The target is the RNA polymerase sigma factor FliA from Morganella morganii.

Target sequence: MTEEHQQENPLQQLLEGNLRQRVMDAIEALPEREKLVLTLYYQEELNLKEIGAVLEVGESRVSQLHSQAIKRLRTKLGKL

Starting minibinder sequence: MEEEPLEGKSAEELLEEIIREGAFKYYGEKRKNHPSKESFLEKVRKVVQEAPDGDDDETLKERVLEALS

Structure prediction before any mutation:
Amino acid sequence: MTEEHQQENPLQQLLEGNLRQRVMDAIEALPEREKLVLTLYYQEELNLKEIGAVLEVGESRVSQLHSQAIKRLRTKLGKL
Amino acid sequence: MEEEPLEGKSAEELLEEIIREGAFKYYGEKRKNHPSKESFLEKVRKVVQEAPDGDDDETLKERVLEALS
């Protein structure tokens, strides 16, 4: 069995790799508190109230930080 | 093979997955050093409290990573 040509779409792999790297770069460029909100929300699975307690801000401020972070990512990535 | 459709549902799922992957790059390895979620969150909170104006990104990142060591 020779290792066949993985007819995996090479163009698709390049586009996905480029996109993921661009998204990761965009996350790294976020203001630090926005990165914290995203990390706490998606990785630690805290709700907005719990995040507010960690960051010592109100829940509405957390919601604003979350929305701002998502908006920045969409803007940098060309309106995904 | 999924054709890269970054439509609404796919785009949101892709962003979520990448955000989790990026967080692992930022906090993930250090998170494993704190088996208690409360211990981890307490350290994050303390760093945030000691940086009231938000240091530049590099400085805050280093403080968080060091506090989680």

All structures and binding outcomes here are computed predictions; none has been measured.

The first design, Glu3→Phe, is annotated as affinity-enhancing in the prediction. Position 3 sits in a binder loop and makes no lasting contact with the target as either residue, so the contacts do not explain the improvement. Phe3 is carried forward.

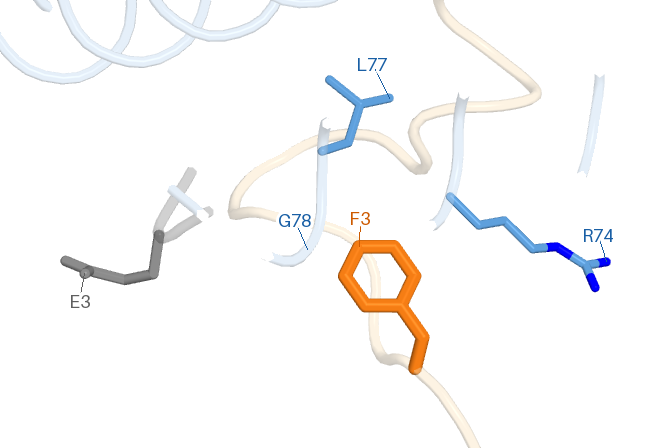
Glu3→Phe near target Arg74, Leu77 and Gly78, with the old binder overlaid on the new pose, the old side chain gray, the new one orange and target residues blue. The close-ups each come from a single predicted structure, whose polar contacts are dashed; some don't hold up in repeat predictions, and the text doesn't count them.

With Phe24→Tyr/Gln49→Arg/Asp53→Glu, affinity is expected to increase. In binder helix 2, Arg49 replaces a hydrogen bond to target Glu56 with a salt bridge. Tyr24 in helix 1 and Glu53 in a loop only graze target Gln43 and Arg33, respectively. The new charge pair is a plausible contributor, though its effect is not isolated. All three mutations are kept.

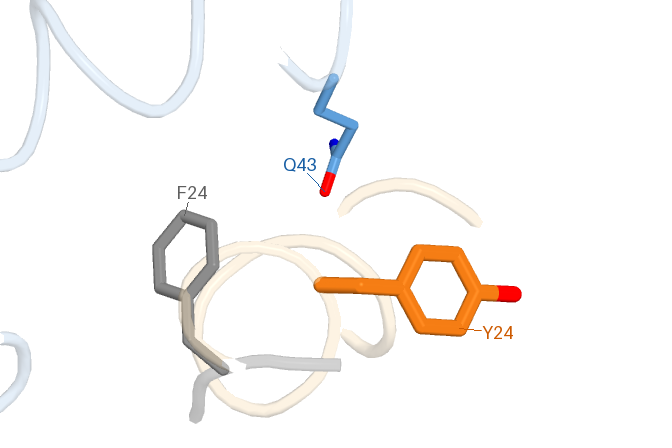
Phe24→Tyr beside target Gln43, with the old binder overlaid on the new pose.

The predicted outcome for Leu14→Ala/Glu16→Tyr/Tyr27→Phe, against the best design so far, is a large loss. Before these helix 1 changes, binder Glu16 rests against target Tyr42, Tyr27 hydrogen-bonds to target Glu32, and Leu14 makes only glancing contact. The mutant cannot be placed reliably on the target, so the cause is unresolved, and it is dropped.

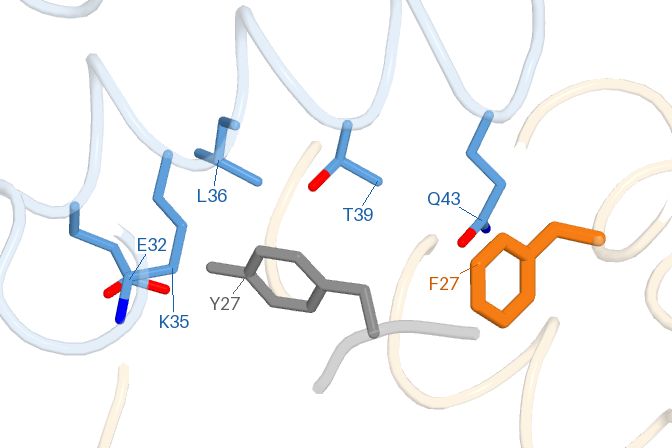
Tyr27→Phe overlaid on the earlier pose, among target Glu32, Lys35, Leu36 and Thr39.

The prediction marks Leu41→Phe/Val44→Lys as strongly affinity-reducing. In helix 2, Leu41 and Val44 meet target Leu46 and Val54, respectively. No dependable pose emerges for the mutant, but a charge on this hydrophobic patch is probably costly, and the larger ring may crowd it. Neither mutation is kept.

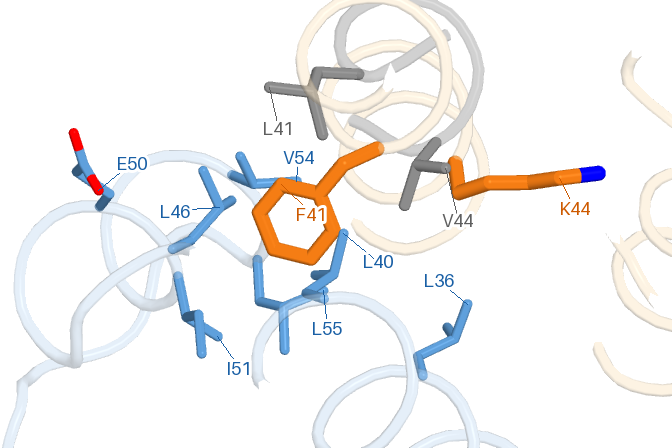
Leu41→Phe/Val44→Lys overlaid on the earlier pose, near target Leu36, Leu46, Val54 and Leu55.

In the event of Ala23→Leu/Leu60→Phe, affinity is predicted to rise. In helix 1, Ala23 touches target Thr39, whereas Leu23 reaches Ile27, Leu38 and Gln43. In helix 3, Phe60 retains contact with target Glu32 and Arg33 and adds Leu36. Both larger side chains seem to cover more nonpolar surface, and they go forward together.

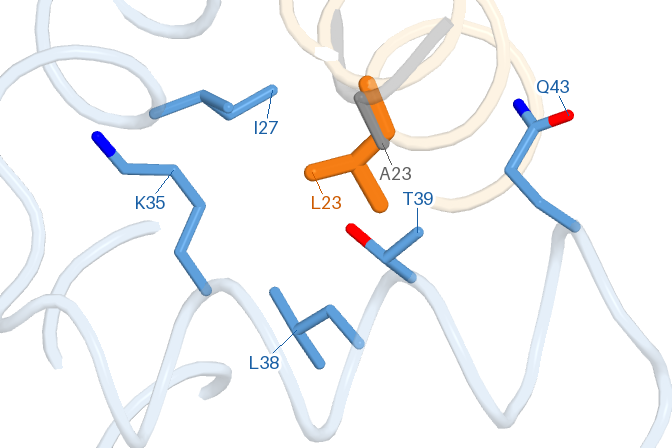
Ala23→Leu among target Ile27, Leu38, Thr39 and Gln43.

For Phe3→Tyr/Phe60→Ala, the computed binding outcome is a loss. Position 3 still has no stable partner, while Ala60 keeps target Glu32 but gives up Arg33 and Leu36. Removing the ring is the likelier cause, since a methyl group cannot fill the same space. Both phenylalanines stay.

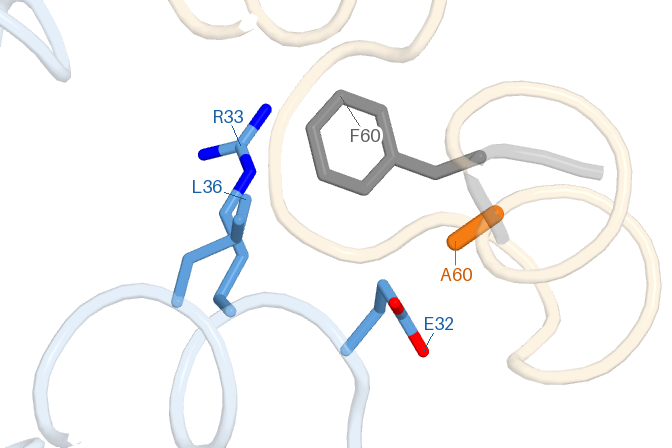
Phe60→Ala beside target Glu32, Arg33 and Leu36.

Ile18→Asp/Phe60→Tyr is annotated as lowering predicted affinity. Ile18 in helix 1 lies against target Arg20, Val23 and Met24; aspartate forms a salt bridge with that arginine but loses Met24. Tyr60 keeps the partners of Phe60. The salt bridge may not repay the cost of putting a charge on a largely nonpolar patch, though the added hydroxyl at 60 could also matter. The pair is set aside.

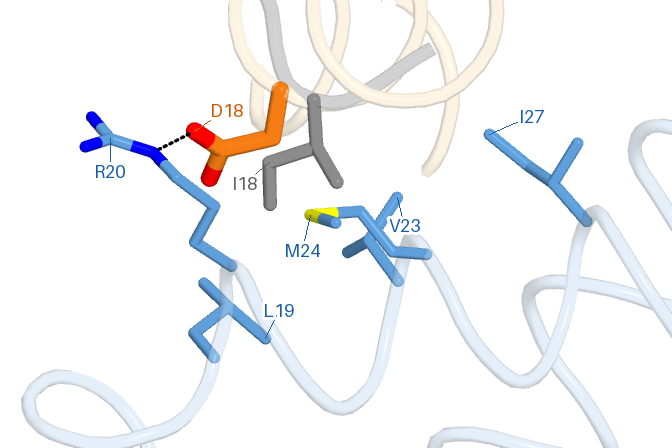
Ile18→Asp beside target Arg20, Val23 and Met24.

With Ala11→Glu/Arg31→Ile, both in helix 1, affinity is expected to stay put. Glu11 settles more firmly against target Leu77, while Ile31 forfeits the salt bridge to target Glu44. Either the effects cancel or neither contact matters much. The best design so far is unchanged.

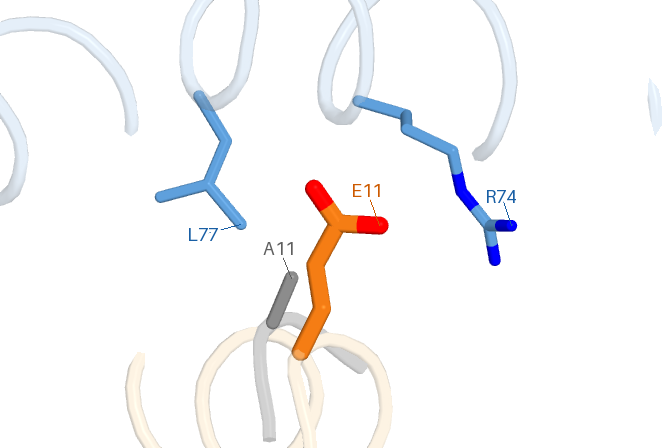
Ala11→Glu near target Arg74 and Leu77.

Compared with the best design so far, Leu6→Asn/Arg20→Leu/Asp57→Tyr brings a large loss in modelled binding. Beforehand, loop residue Leu6 touches target Glu16, and binder Arg20 (helix 1) and Asp57 (helix 3) hydrogen-bond to the target backbone at Tyr42 and Glu32, respectively. Disturbing these polar anchors may be responsible, but the mutant has no trustworthy pose to inspect. It is discarded.

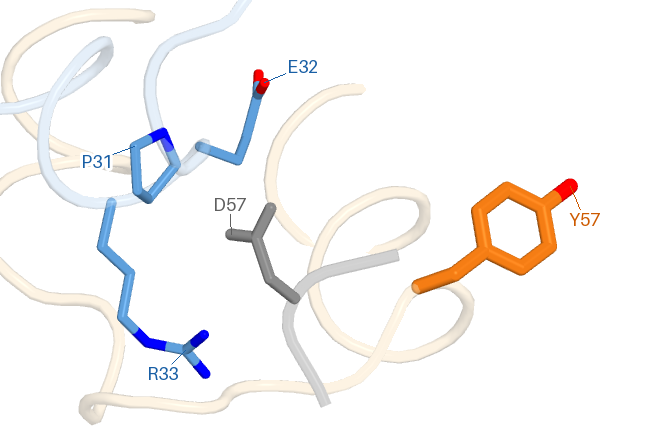
Asp57→Tyr overlaid on the earlier pose, beside target Pro31, Glu32 and Arg33.

The computed annotation for Val44→Ile is affinity-neutral. Both side chains sit against target Leu36 and Val54, so the patch appears to accept an extra carbon without rewarding it. The best design so far retains valine.

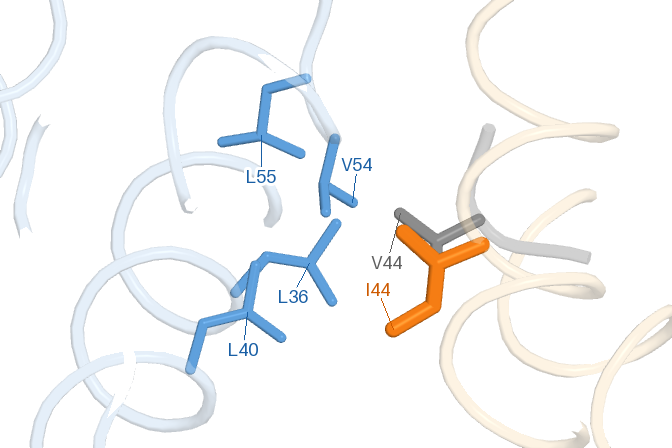
Val44→Ile among target Leu36, Leu40, Val54 and Leu55.

Given Lys25→Arg/Tyr26→Ser, predicted affinity holds about steady. In helix 1, Arg25 leans on target Met24 as lysine does. Tyr26 lies against target Lys35, whereas the small serine only brushes Glu28 and Lys35. The ring seems dispensable, but the pair is not adopted.

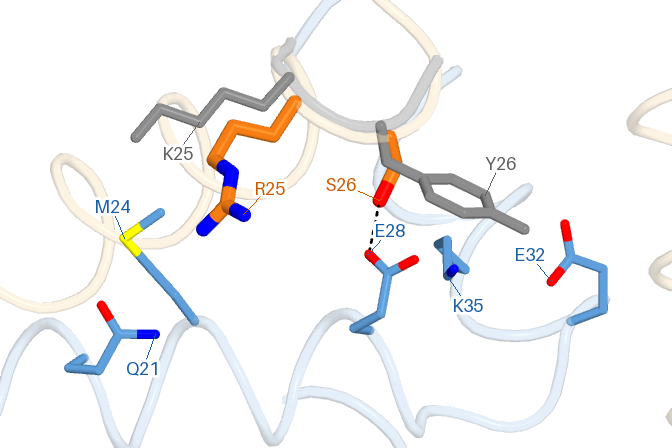
Lys25→Arg/Tyr26→Ser near target Met24, Glu28 and Lys35.

The modelled outcome for Tyr27→Phe/Lys37→Gly/Lys61→Glu is a heavy loss of binding. The mutations remove the groups that hydrogen-bond to target Glu32 (from Tyr27) and to the backbone of target Glu44 (from Lys37). Glycine may also loosen helix 2, and Glu61 in helix 3 would put an acid near target Glu32. Without a reliable pose these remain possibilities, and nothing is kept.

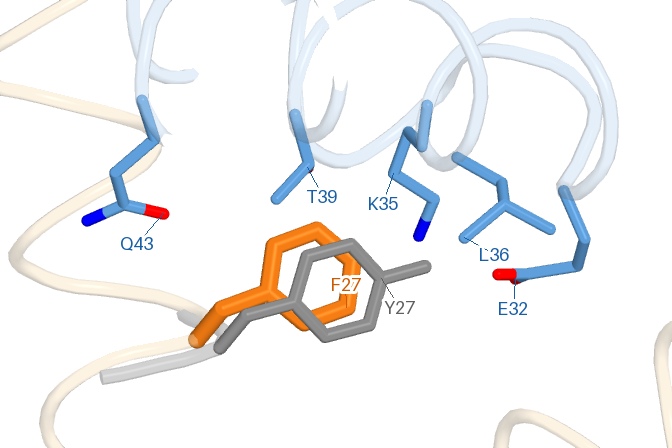
Tyr27→Phe with target Glu32, Lys35, Leu36 and Thr39.

The prediction labels Ile18→Tyr affinity-neutral. The ring keeps target Arg20 and Val23 and exchanges Met24 for Leu19. This suggests that the site accepts different shapes of largely nonpolar side chain. Ile18 stays.

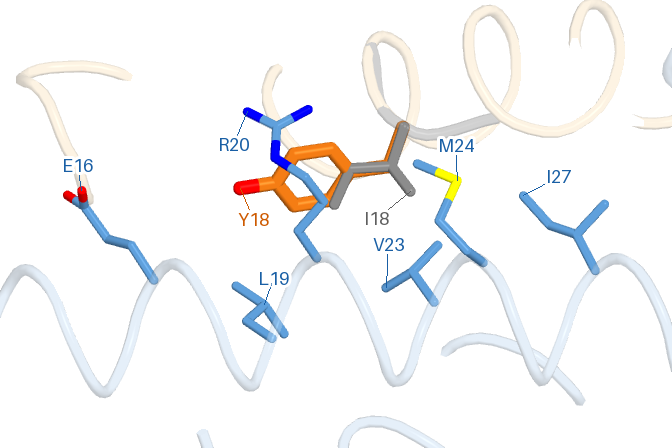
Ile18→Tyr among target Leu19, Arg20, Val23 and Met24.

In the event of Leu14→Gln/Tyr26→Phe/Phe40→Tyr, affinity is expected to decrease. Gln14 loses a faint contact with target Arg20, Phe26 shifts from target Lys35 to Ile27 and Glu28, and Tyr40 in helix 2 keeps target Glu44 but loses Thr39. Each mutation alters polarity, and any could contribute. None is carried forward.

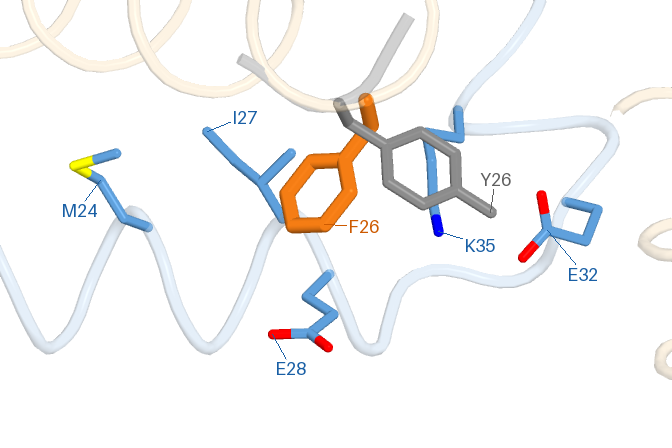
Tyr26→Phe near target Ile27, Glu28 and Lys35.

The predicted binding outcome for Met1→His/Val44→Ile, relative to the best design so far, is a gain. Position 1, at the binder's N terminus, has no persistent target contact before or after, and Ile44 meets target Leu36 and Val54 just as valine does. Since Val44→Ile alone is neutral, His1 or the combination presumably matters, but the contacts do not show how. Both are kept.

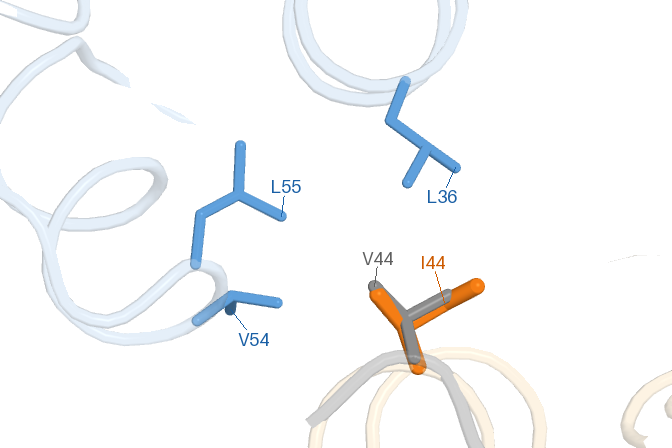
Val44→Ile beside target Leu36, Val54 and Leu55.

Ala11→Arg/Tyr26→Ser/Tyr27→Leu is annotated as raising predicted affinity. Ser26 hydrogen-bonds to target Glu28 and Lys35, where tyrosine bonds to Glu32 and Lys35. Leu27 gives up the hydrogen bond to target Glu32 and nestles against Lys35 and Leu36, while Arg11 has no regular partner. Nearby, the backbone of binder Gly28 gains a hydrogen bond to target Gln43. Smaller side chains may let helix 1 seat better, although no single mutation can be credited. The Tyr27 hydroxyl is evidently not essential here, which cautions against blaming its removal for the two Tyr27→Phe results. All three mutations are kept.

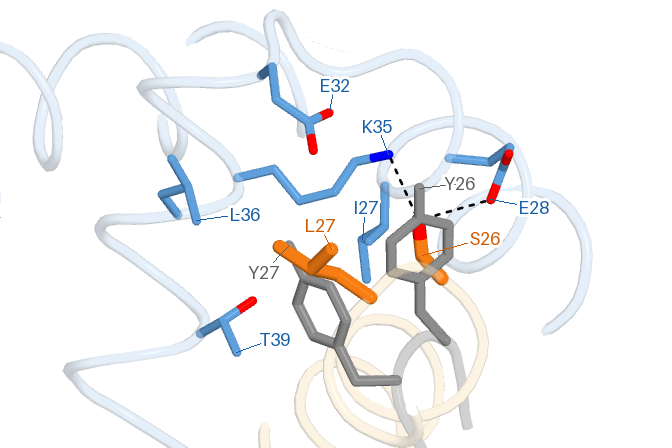
Tyr26→Ser/Tyr27→Leu among target Glu28, Glu32, Lys35 and Leu36.

This design is the best overall and is predicted to bind far better than the starting one. It carries Met1→His/Glu3→Phe/Ala11→Arg/Ala23→Leu/Phe24→Tyr/Tyr26→Ser/Tyr27→Leu/Val44→Ile/Gln49→Arg/Asp53→Glu/Leu60→Phe.

Final sequence: HEFEPLEGKSREELLEEIIREGLYKSLGEKRKNHPSKESFLEKIRKVVREAPEGDDDETFKERVLEALS

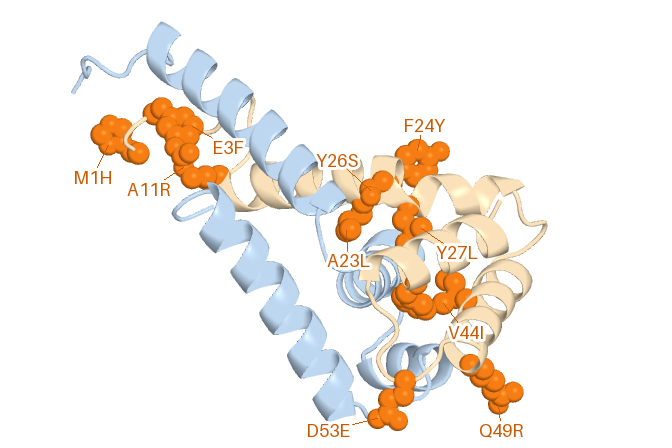
The whole final complex, with the target pale blue, the binder pale orange and side chains that differ from the start as orange spheres.

Against FliA, the predictions favor hydrophobic contacts from all three binder helices. Helix 1 calls for a bulky, largely nonpolar residue at 18 against target Val23, and does well with leucine at 23 against target Ile27 and Leu38 and leucine at 27 against target Lys35 and Leu36. Helix 2 suits aliphatic residues, with Leu41 and either isoleucine or valine at 44 covering target Leu36, Leu46 and Val54. In helix 3, the preferred residue at 60 is phenylalanine, which reaches target Leu36.

Around these contacts, the favored design has matched polar groups. Binder Glu21 and Arg49 form salt bridges with target Arg20 and Glu56, respectively, and Ser26 bonds to target Glu28 and Lys35. Binder Arg20, Lys37 and Asp57 hydrogen-bond to the target backbone.

The predictions argue against aspartate at binder position 18, lysine at 44, alanine at 60 and replacing the side chains that hold the target backbone. Each of these warnings comes from a design with several mutations, so each is an inference about a likely cause.